Lecture notes: stepwise redesign of a three-helix minibinder

Target: DUF4254 domain-containing protein from Nocardia, possibly one domain of it: MSRPERPHSAASGMLPTNDQVLEAMAGNVRDFHPVLVAACELAEWHGLRARATSTADHEIDCARAMLVRNIDRWVAGEVPRPHGGATMHSETLGMVVDRLARFSVDAYGVLAHGAPAGELHFAWKRLAELTIAYGDLAGAVAARDRRLPDLSAAGLDRGGR
Starting binder: MEEEKLKKAQHRAVQIAVRVIIDGNYEKKAKELKELMDEIKKYDPDADLDVLKRIEKIMKEFK

Structure prediction before any mutation:
């Protein structure tokens, strides 16, 4: 019902933890942090791709691209700028979250369907590694030690001006 | 209500599994997962623990 006033702490420049992101991707968004909302939606689109034929791929790709851009716009506007010694990361935060969402959906899928041990091992290992890598990246960004590529200012995407 | 607690337990189990996969501290984390499953069963004896048990199997693959 009525939304409490929590405007200053929930989304104000803090990246969510890797635990929060994984929970959101499983459908459990407990706060309305823009990155968590986008992560949940990305997981839904990856879930649809897992069930869909190639005829849905364009719509899914467009929806995911928009969500990645939403994450990156939030980062550009809310996350503290890196200091002069910060290293450059190879991907935007939105790109990392999108890949994490895909890995999460795949891992739950192989779990639910009783996949062979090799598929189970691979899917869960890559999910775990990226989960930790996201956490490390988020911590380094919060400490202003890591710089993210800034693709949000383009406002333009492939296929459009 | 009971389904919400089960979902939270499943998410916690995923967090535990991620740490085992990366850190290899299976014995401590296996105890934590077992306690989580016991707590769920105490609260709801009819709870379906299949997902939690599958996560436990994944953890054993990485010990």
């Amino acid at each position: 019902m009525s939304r409490p006033e929590r405007p200053h702490s929930a989304a104000s420049g803090m990246l969510p933890t890797n635990d929060q992101v994984l929970e959101a991707m499983a459908g459990n968004v407990r706060d309305f942090h823009p990155v968590l909302v986008a992560a949940c939606e990305l997981a839904e689109w990856h879930g649809l791709r897992a069930r869909a034929t190639s005829t849905a791929d364009h719509e899914i790709d467009c929806a995911r691209a928009m969500l990645v851009r939403n994450i990156d716009r939030w980062v550009a506007g809310e996350v503290p700028r890196p200091h002069g010694g910060a290293t450059m990361h190879s991907e935007t935060l939105g790109m990392v979250v999108d890949r994490l969402a895909r890995f999460s959906v795949d891992a739950y899928g192989v779990l639910a369907h009783g996949a062979p041990a090799g598929e189970l091992h691979f899917a869960w290992k890559r999910l775990a590694e990226l989960t930790i890598a996201y956490g490390d990246l988020a911590g380094a960004v919060a400490a202003r030690d890591r710089r993210l590529p800034d693709l949000s200012a383009a406002g333009l995407d492939r296929g459009g001006r | 209500m009971e389904e919400e607690k089960l979902k939270k337990a499943q998410h916690r189990a995923v967090q535990i599994a991620v740490r085992v996969i990366i850190d290899g501290n299976y014995e401590k984390k296996a105890k934590e997962l077992k306690e989580l499953m016991d707590e769920i069963k105490k609260y709801d004896p009819d709870a379906d623990l299949d997902v939690l048990k599958r996560i436990e199997k994944i953890m054993k693959e990485f010990k």

Every structure and binding effect below is presumably a reasonable estimate from a structure prediction model, not a measurement.

1. The first step combined three mutations: K8F and V14A on the binder's helix 1, and F62N on its helix 3. Together they were predicted to bind much worse, and the working design stayed as it was. Lys8 had sat near the target's Arg30, a pairing of like charges. Val14 had packed against target residues Tyr108 and Trp124, and Phe62 against His121 and Lys125. With all three changed, the model could not place the binder dependably. Loss of nonpolar surface at 14 and 62 may have contributed, but the trio cannot be separated.

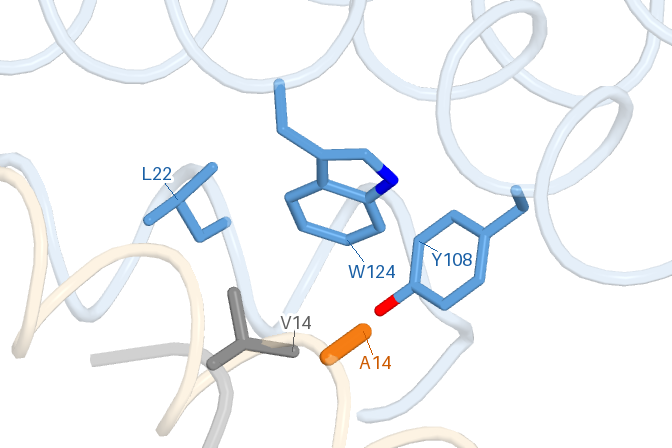
Close-up of V14A, with the old side chain in gray, the new one in orange, and target residues Leu22, Tyr108 and Trp124 in blue. Dashes in these pictures mark polar contacts in a single prediction; some don't hold up in repeat predictions, and the text doesn't count them.

2. Next came a single mutation on helix 1, Q15V. Predicted binding was reduced, so Gln15 was kept. Gln15 had lain against the target's Asp19, whereas Val15 packed on Leu22 and Glu23, and the whole binder shifted. Binder Gln10 gained a hydrogen bond to Tyr108, but His11 lost its contact with Glu23 and Val18 lost Ile132. A likely factor is polarity: valine offers nothing polar to the acidic Asp19.

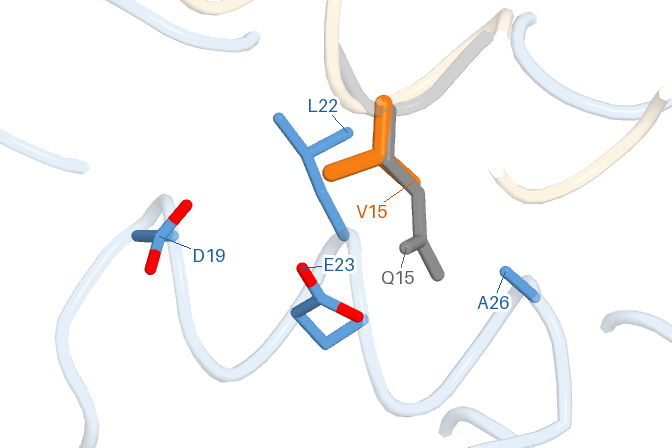
Close-up of Q15V, with the old binder laid onto the new pose and target residues Asp19, Leu22, Glu23 and Ala26 drawn.

3. I55V trimmed a helix 3 side chain by one carbon. It was computed to be highly unfavorable, and Ile55 remained. That residue had only grazed the target's Leu111, yet the variant gave no trustworthy placement at all. The contacts do not explain so large an effect from so small a change.

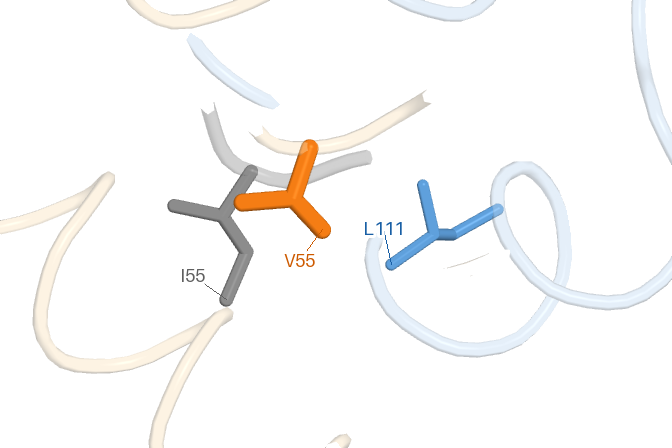
Close-up of I55V, with target residue Leu111 drawn.

4. Three helix 1 mutations were then made together: K8N, H11R and V18Y. Predicted binding was much reduced, and none was carried forward. Lys8 had been near Arg30 of the target, His11 had packed on Leu22 and Glu23, and Val18 had nestled against Ala128, Thr131 and Ile132. The binder's position became uncertain in the model. Tyrosine is far bulkier than valine and may not have fitted at 18, though the other two changes could equally be to blame.

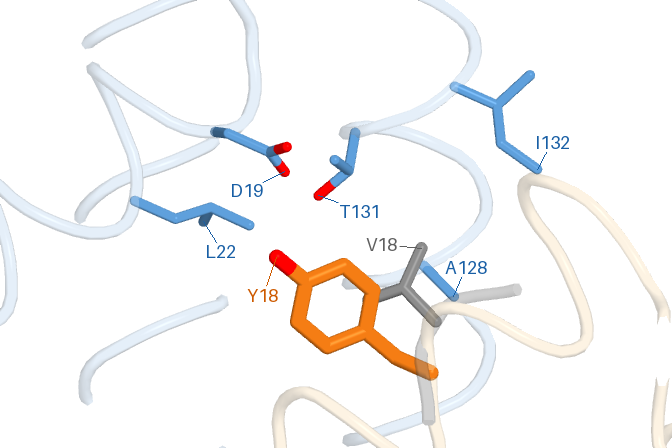
Close-up of V18Y, with target residues Asp19, Leu22, Ala128, Thr131 and Ile132 drawn.

5. I58V made another one-carbon trim on helix 3. This mutation was predicted to bind much better, and Val58 entered the working design. Ile58 had packed on the target's Leu111 and Trp124; Val58 kept Trp124 and exchanged Leu111 for Leu120. The smaller side chain may simply fit better beside the large tryptophan, although the contact change is modest for the size of the gain.

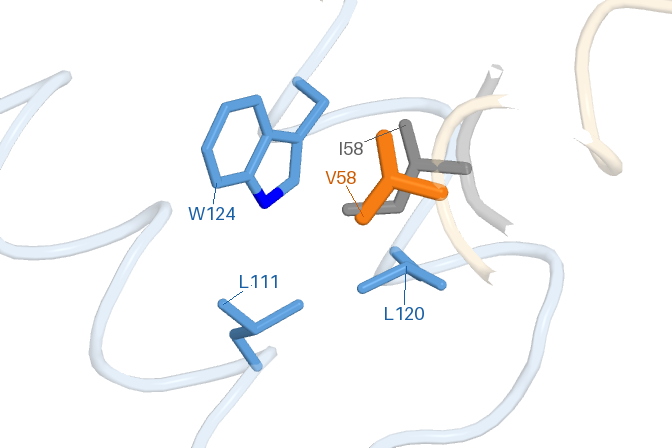
Close-up of I58V, with target residues Leu111, Leu120 and Trp124 drawn.

6. V14I went the other way, adding one carbon on helix 1. It was computed to be strongly unfavorable, and Val14 was retained. Both side chains packed on the same target residues, Tyr108 and Trp124, so the contact list shows no cause. Crowding by the extra carbon is a plausible guess.

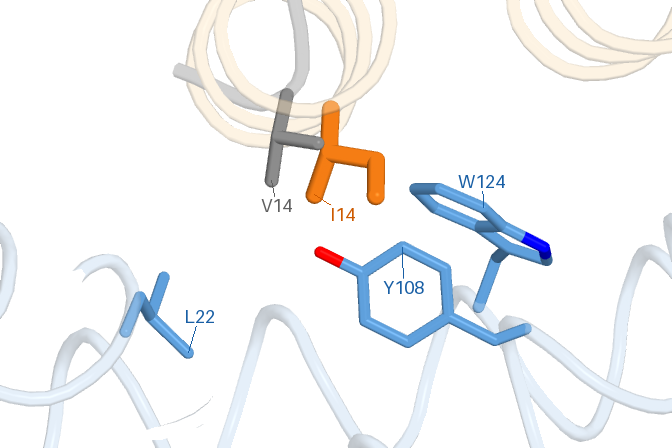
Close-up of V14I, with target residues Leu22, Tyr108 and Trp124 drawn.

7. This step joined I22P on helix 1 with R54K and E61N on helix 3. The combination was predicted to bind much worse and was dropped. Ile22 had packed on the target's Ala128, Glu129 and Ile132. The Arg54 side chain had hydrogen-bonded to the backbone of Leu111 and Ala112, while Glu61 made only light contact with Ala117, Leu120 and His121. No reliable pose emerged. Proline disfavors helices, so I22P is a natural suspect, but nothing here isolates it.

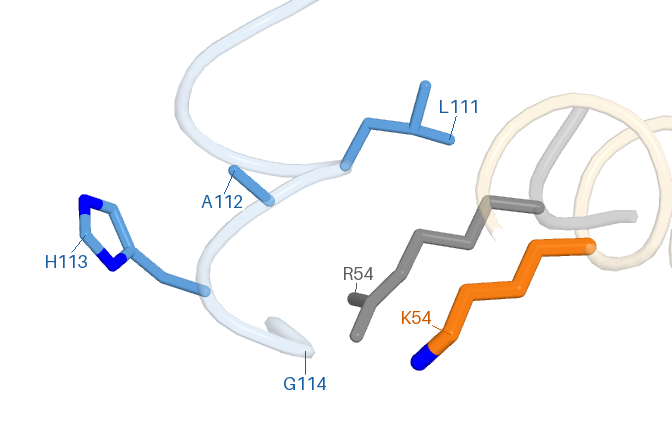
Close-up of R54K, with the variant laid onto the earlier design's pose and target residues Leu111, Ala112, His113 and Gly114 drawn.

8. H11K replaced a helix 1 histidine with lysine. Predicted binding was improved, and Lys11 joined Val58 in the working design. The His11 side chain had hydrogen-bonded to the backbone of the target's Asp19 and packed on Leu22 and Glu23; Lys11 instead lay against Tyr108. The binder shifted: Val14 gained Ala107, the Gln15 side chain exchanged Asp19 for Leu22 and a hydrogen bond to its backbone, and Val18 lost Ile132. Lysine's long carbon chain probably suits the tyrosine ring.

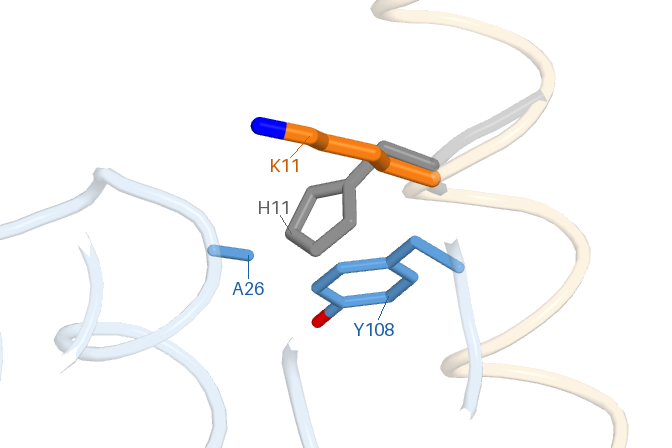
Close-up of H11K, with the old binder laid onto the new pose and target residues Ala26 and Tyr108 drawn.

9. R19V removed a charge from helix 1. The change was computed to be unfavorable, and Arg19 stayed. Binder Arg19 had formed a salt bridge with the target's Asp19, while Val19 merely brushed Leu22. Gln15 also lost its hydrogen bond to the Leu22 backbone. The likeliest reason is charge: valine cannot pair with an acid.

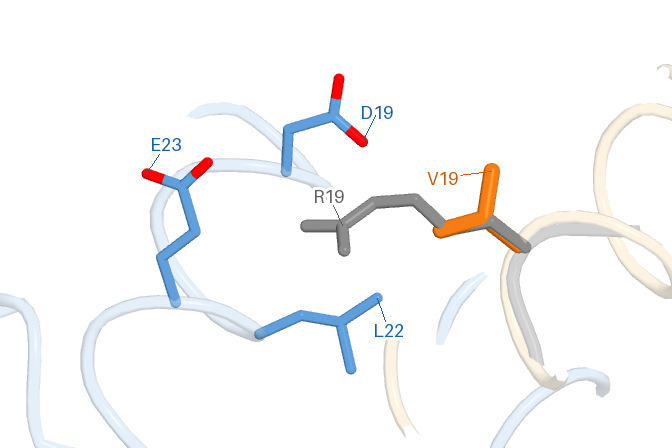
Close-up of R19V, with target residues Asp19, Leu22 and Glu23 drawn.

10. I22L on helix 1 was combined with V58T and F62M on helix 3. The set was predicted to bind much worse, leaving the working design untouched. Leu22 kept the target's Thr131 and Ile132 but lost Ala128. Thr58 held only Trp124, where Val58 had also touched Ala117, Leu120 and His121. Met62 matched Phe62, packing on His121 and Trp124. Threonine is more polar than valine, which may have hurt in this greasy spot, but the effect belongs to the set.

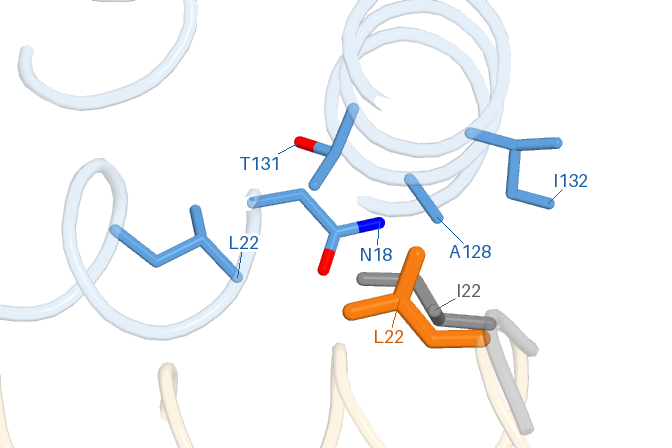
Close-up of I22L, with target residues Asn18, Leu22, Ala128, Thr131 and Ile132 drawn.

11. K11E and V14T on helix 1 were tried with R54Y on helix 3. Predicted binding was much reduced, and all three were discarded. Lys11 had packed on the target's Tyr108, and Val14 on Ala107, Tyr108, Leu111 and Trp124. The Arg54 side chain had hydrogen-bonded to the backbone of Ala115. The model lost confidence in where the binder sat. Placing threonine's polar group among mostly nonpolar neighbors may have cost something, with each mutation's share unknown.

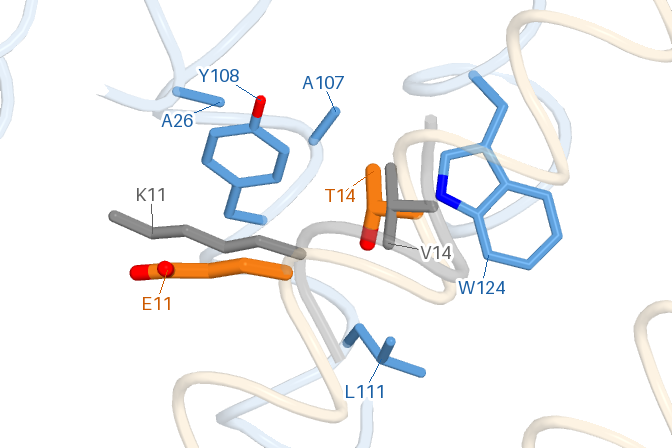
Close-up of V14T and K11E, with target residues Ala26, Tyr108, Ala107, Leu111 and Trp124 drawn.

12. Q15V was revisited, now beside Lys11 and Val58. This time predicted binding was essentially unchanged, and Gln15 was kept. The glutamine had packed on the target's Leu22, with hydrogen bonds to that residue's backbone and to Tyr108. Valine kept only the packing. Elsewhere Ile21 gained Trp124 and Val58 lost His121. The two hydrogen bonds therefore seem to add little to the prediction.

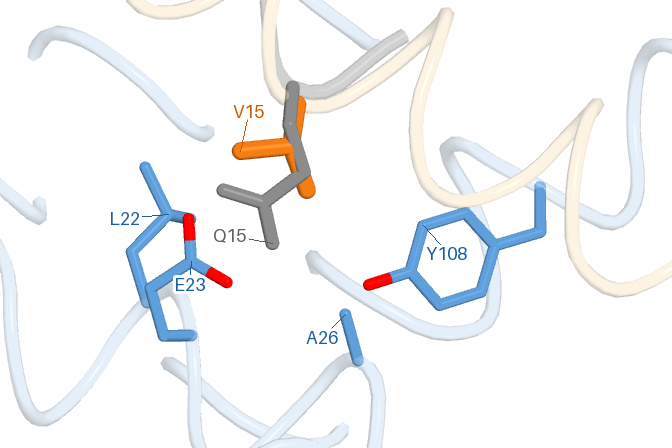
Close-up of Q15V, with target residues Leu22, Glu23, Ala26 and Tyr108 drawn.

13. Q15G went further, removing the side chain altogether. Predicted binding again came out about the same, and the working design did not change. Gly15 scarcely met the target's Leu22. Lys7 gained packing on Tyr108, and the Lys8 side chain gained a hydrogen bond to the backbone of Gly27. Against that, Arg54 lost its hydrogen bond to the Ala115 backbone, and Val58 lost Ala117. These gains and losses may roughly cancel.

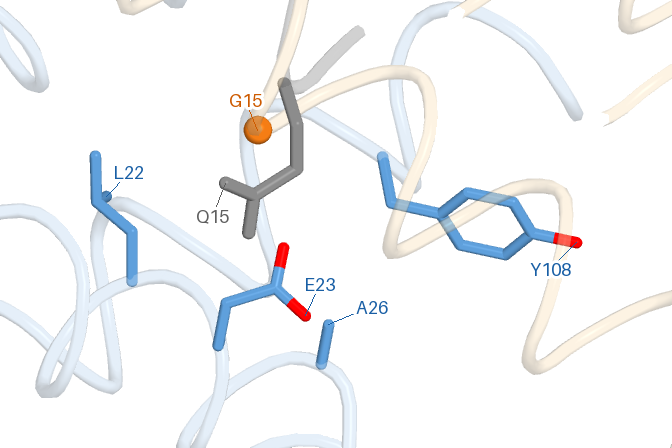
Close-up of Q15G, with target residues Leu22, Glu23, Ala26 and Tyr108 drawn.

14. I21L swapped one nonpolar helix 1 side chain for another of equal size. Predicted binding was no different to speak of, so Ile21 stayed. Both packed on the target's Lys125 and Ala128, and Leu21 added Trp124, while Val58 lost Leu120 and His121. Similar size and polarity probably explain the tolerance.

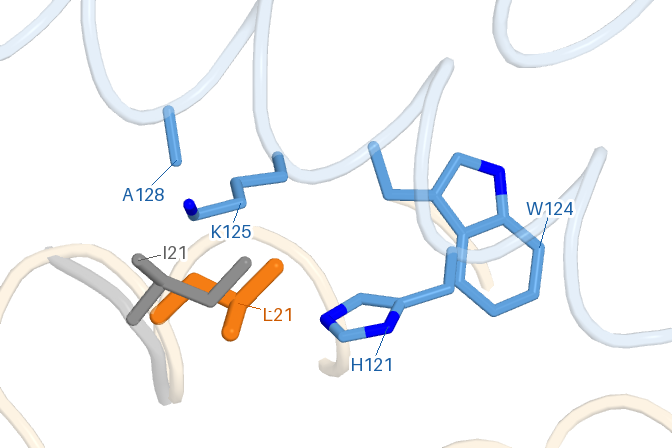
Close-up of I21L, with target residues His121, Trp124, Lys125 and Ala128 drawn.

15. R54M took the charge off a helix 3 side chain. It was predicted to bind much worse, and Arg54 was retained. The arginine side chain had hydrogen-bonded to the backbone of the target's Ala115; Met54 packed on Ala117, Leu120 and His121 instead. The binder shifted, costing Gln15 its contacts with Leu22 and Tyr108, and Val18 its contact with Trp124. Methionine cannot replace arginine's charged, hydrogen-bonding end, which may be what counted.

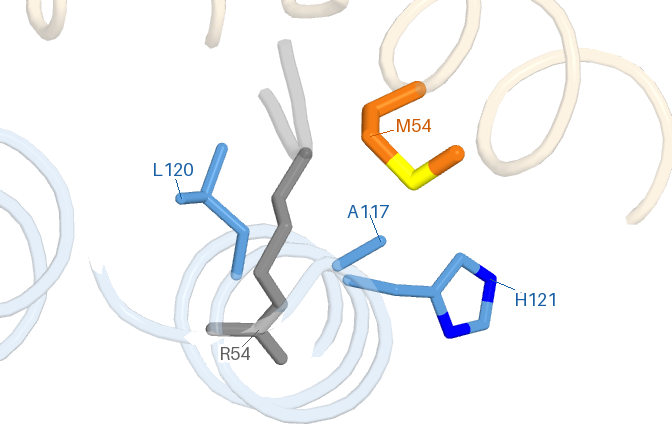
Close-up of R54M, with the old binder laid onto the new pose and target residues Ala117, Leu120 and His121 drawn.

16. Three helix 3 mutations came together: K53L, I55V and E61D. Their combined effect on predicted binding was close to nil, and none was adopted. Position 53 had no lasting target contact before or after. Val55 packed on the target's Leu111 and Trp124 just as Ile55 had. Asp61, shorter than glutamate, made weaker contact with His121, and Gln10 gained packing on Leu111.

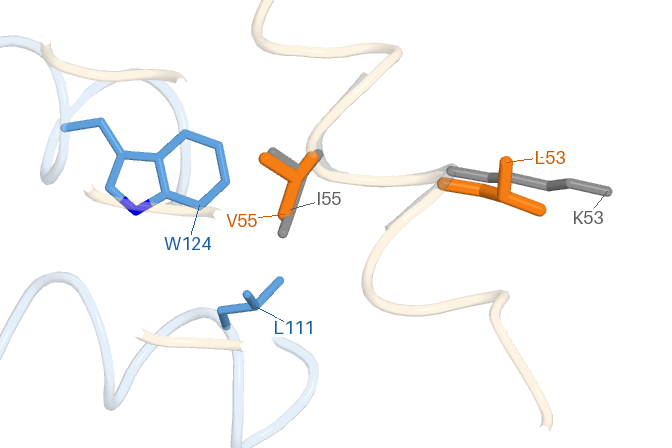
Close-up of I55V and K53L, with target residues Leu111 and Trp124 drawn.

17. Q10E on helix 1 was joined by V51N and I55V on helix 3. The trio was computed to be favorable, and all three mutations entered the working design. Position 10 still only skimmed the target's Leu111, Asn51 packed on Leu111 as Val51 had, and Val55 kept Leu111 and Trp124. The one listed gain was a hydrogen bond from binder Glu61 to His121. That explains the improvement only in part, and no single mutation can claim it.

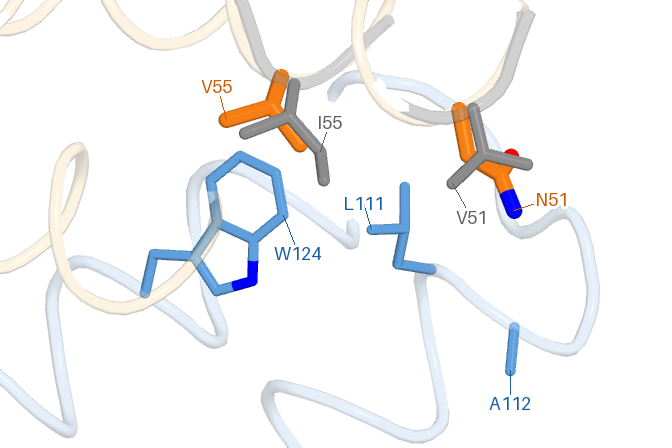
Close-up of I55V and V51N, with target residues Leu111, Ala112 and Trp124 drawn.

The best design overall was the one from step 17, carrying Q10E, H11K, V51N, I55V and I58V, and it was predicted to bind much better than the starting binder.
Best design: MEEEKLKKAEKRAVQIAVRVIIDGNYEKKAKELKELMDEIKKYDPDADLDNLKRVEKVMKEFK

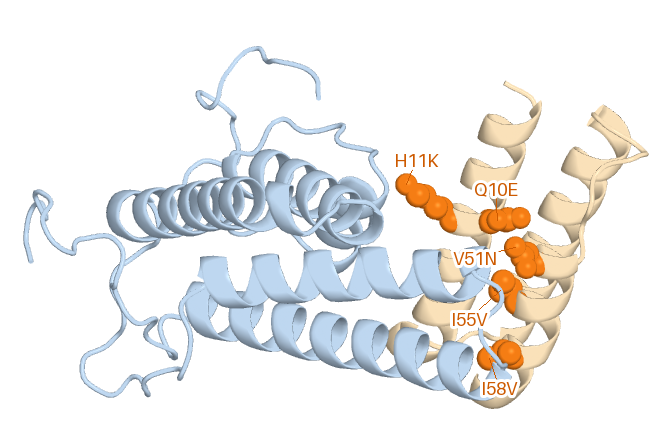
The whole complex, with the target in pale blue, the binder in pale orange, and the side chains that differ from the start as orange spheres.

What this target wants from a binder

The predictions favor a nonpolar core flanked by a few well-placed charges. On helix 1, Val14, Val18 and Ile22 face a surface built from the target's Tyr108, Trp124, Ala128, Thr131 and Ile132. Valine looks closely sized at 14, since isoleucine alone was predicted to be much worse. Changes at 18 and 22 were tried only in groups that fared badly, so caution there is sensible but unproven. Position 21 accepts isoleucine or leucine.

On helix 3, Val58 suits the patch around Trp124 better than isoleucine did. Phe62 packs nearby, though its replacements were never tested alone. Valine at 55 depends on context: it was very unfavorable alone in the starting design, yet acceptable within later groups.

For charge, the predictions favor arginine at 19, facing the acids Asp19 and Glu23, and arginine at 54, reaching the backbone near Ala115. Lysine at 11 suits Tyr108. Position 15 became tolerant once Lys11 and Val58 were in place.

What to avoid, as far as the predictions go, is extra bulk at 14 and the loss of arginine at 19 or 54. Proline within helix 1 and polar substitutes in the nonpolar core are also poor bets, though there the evidence comes only from combined mutations.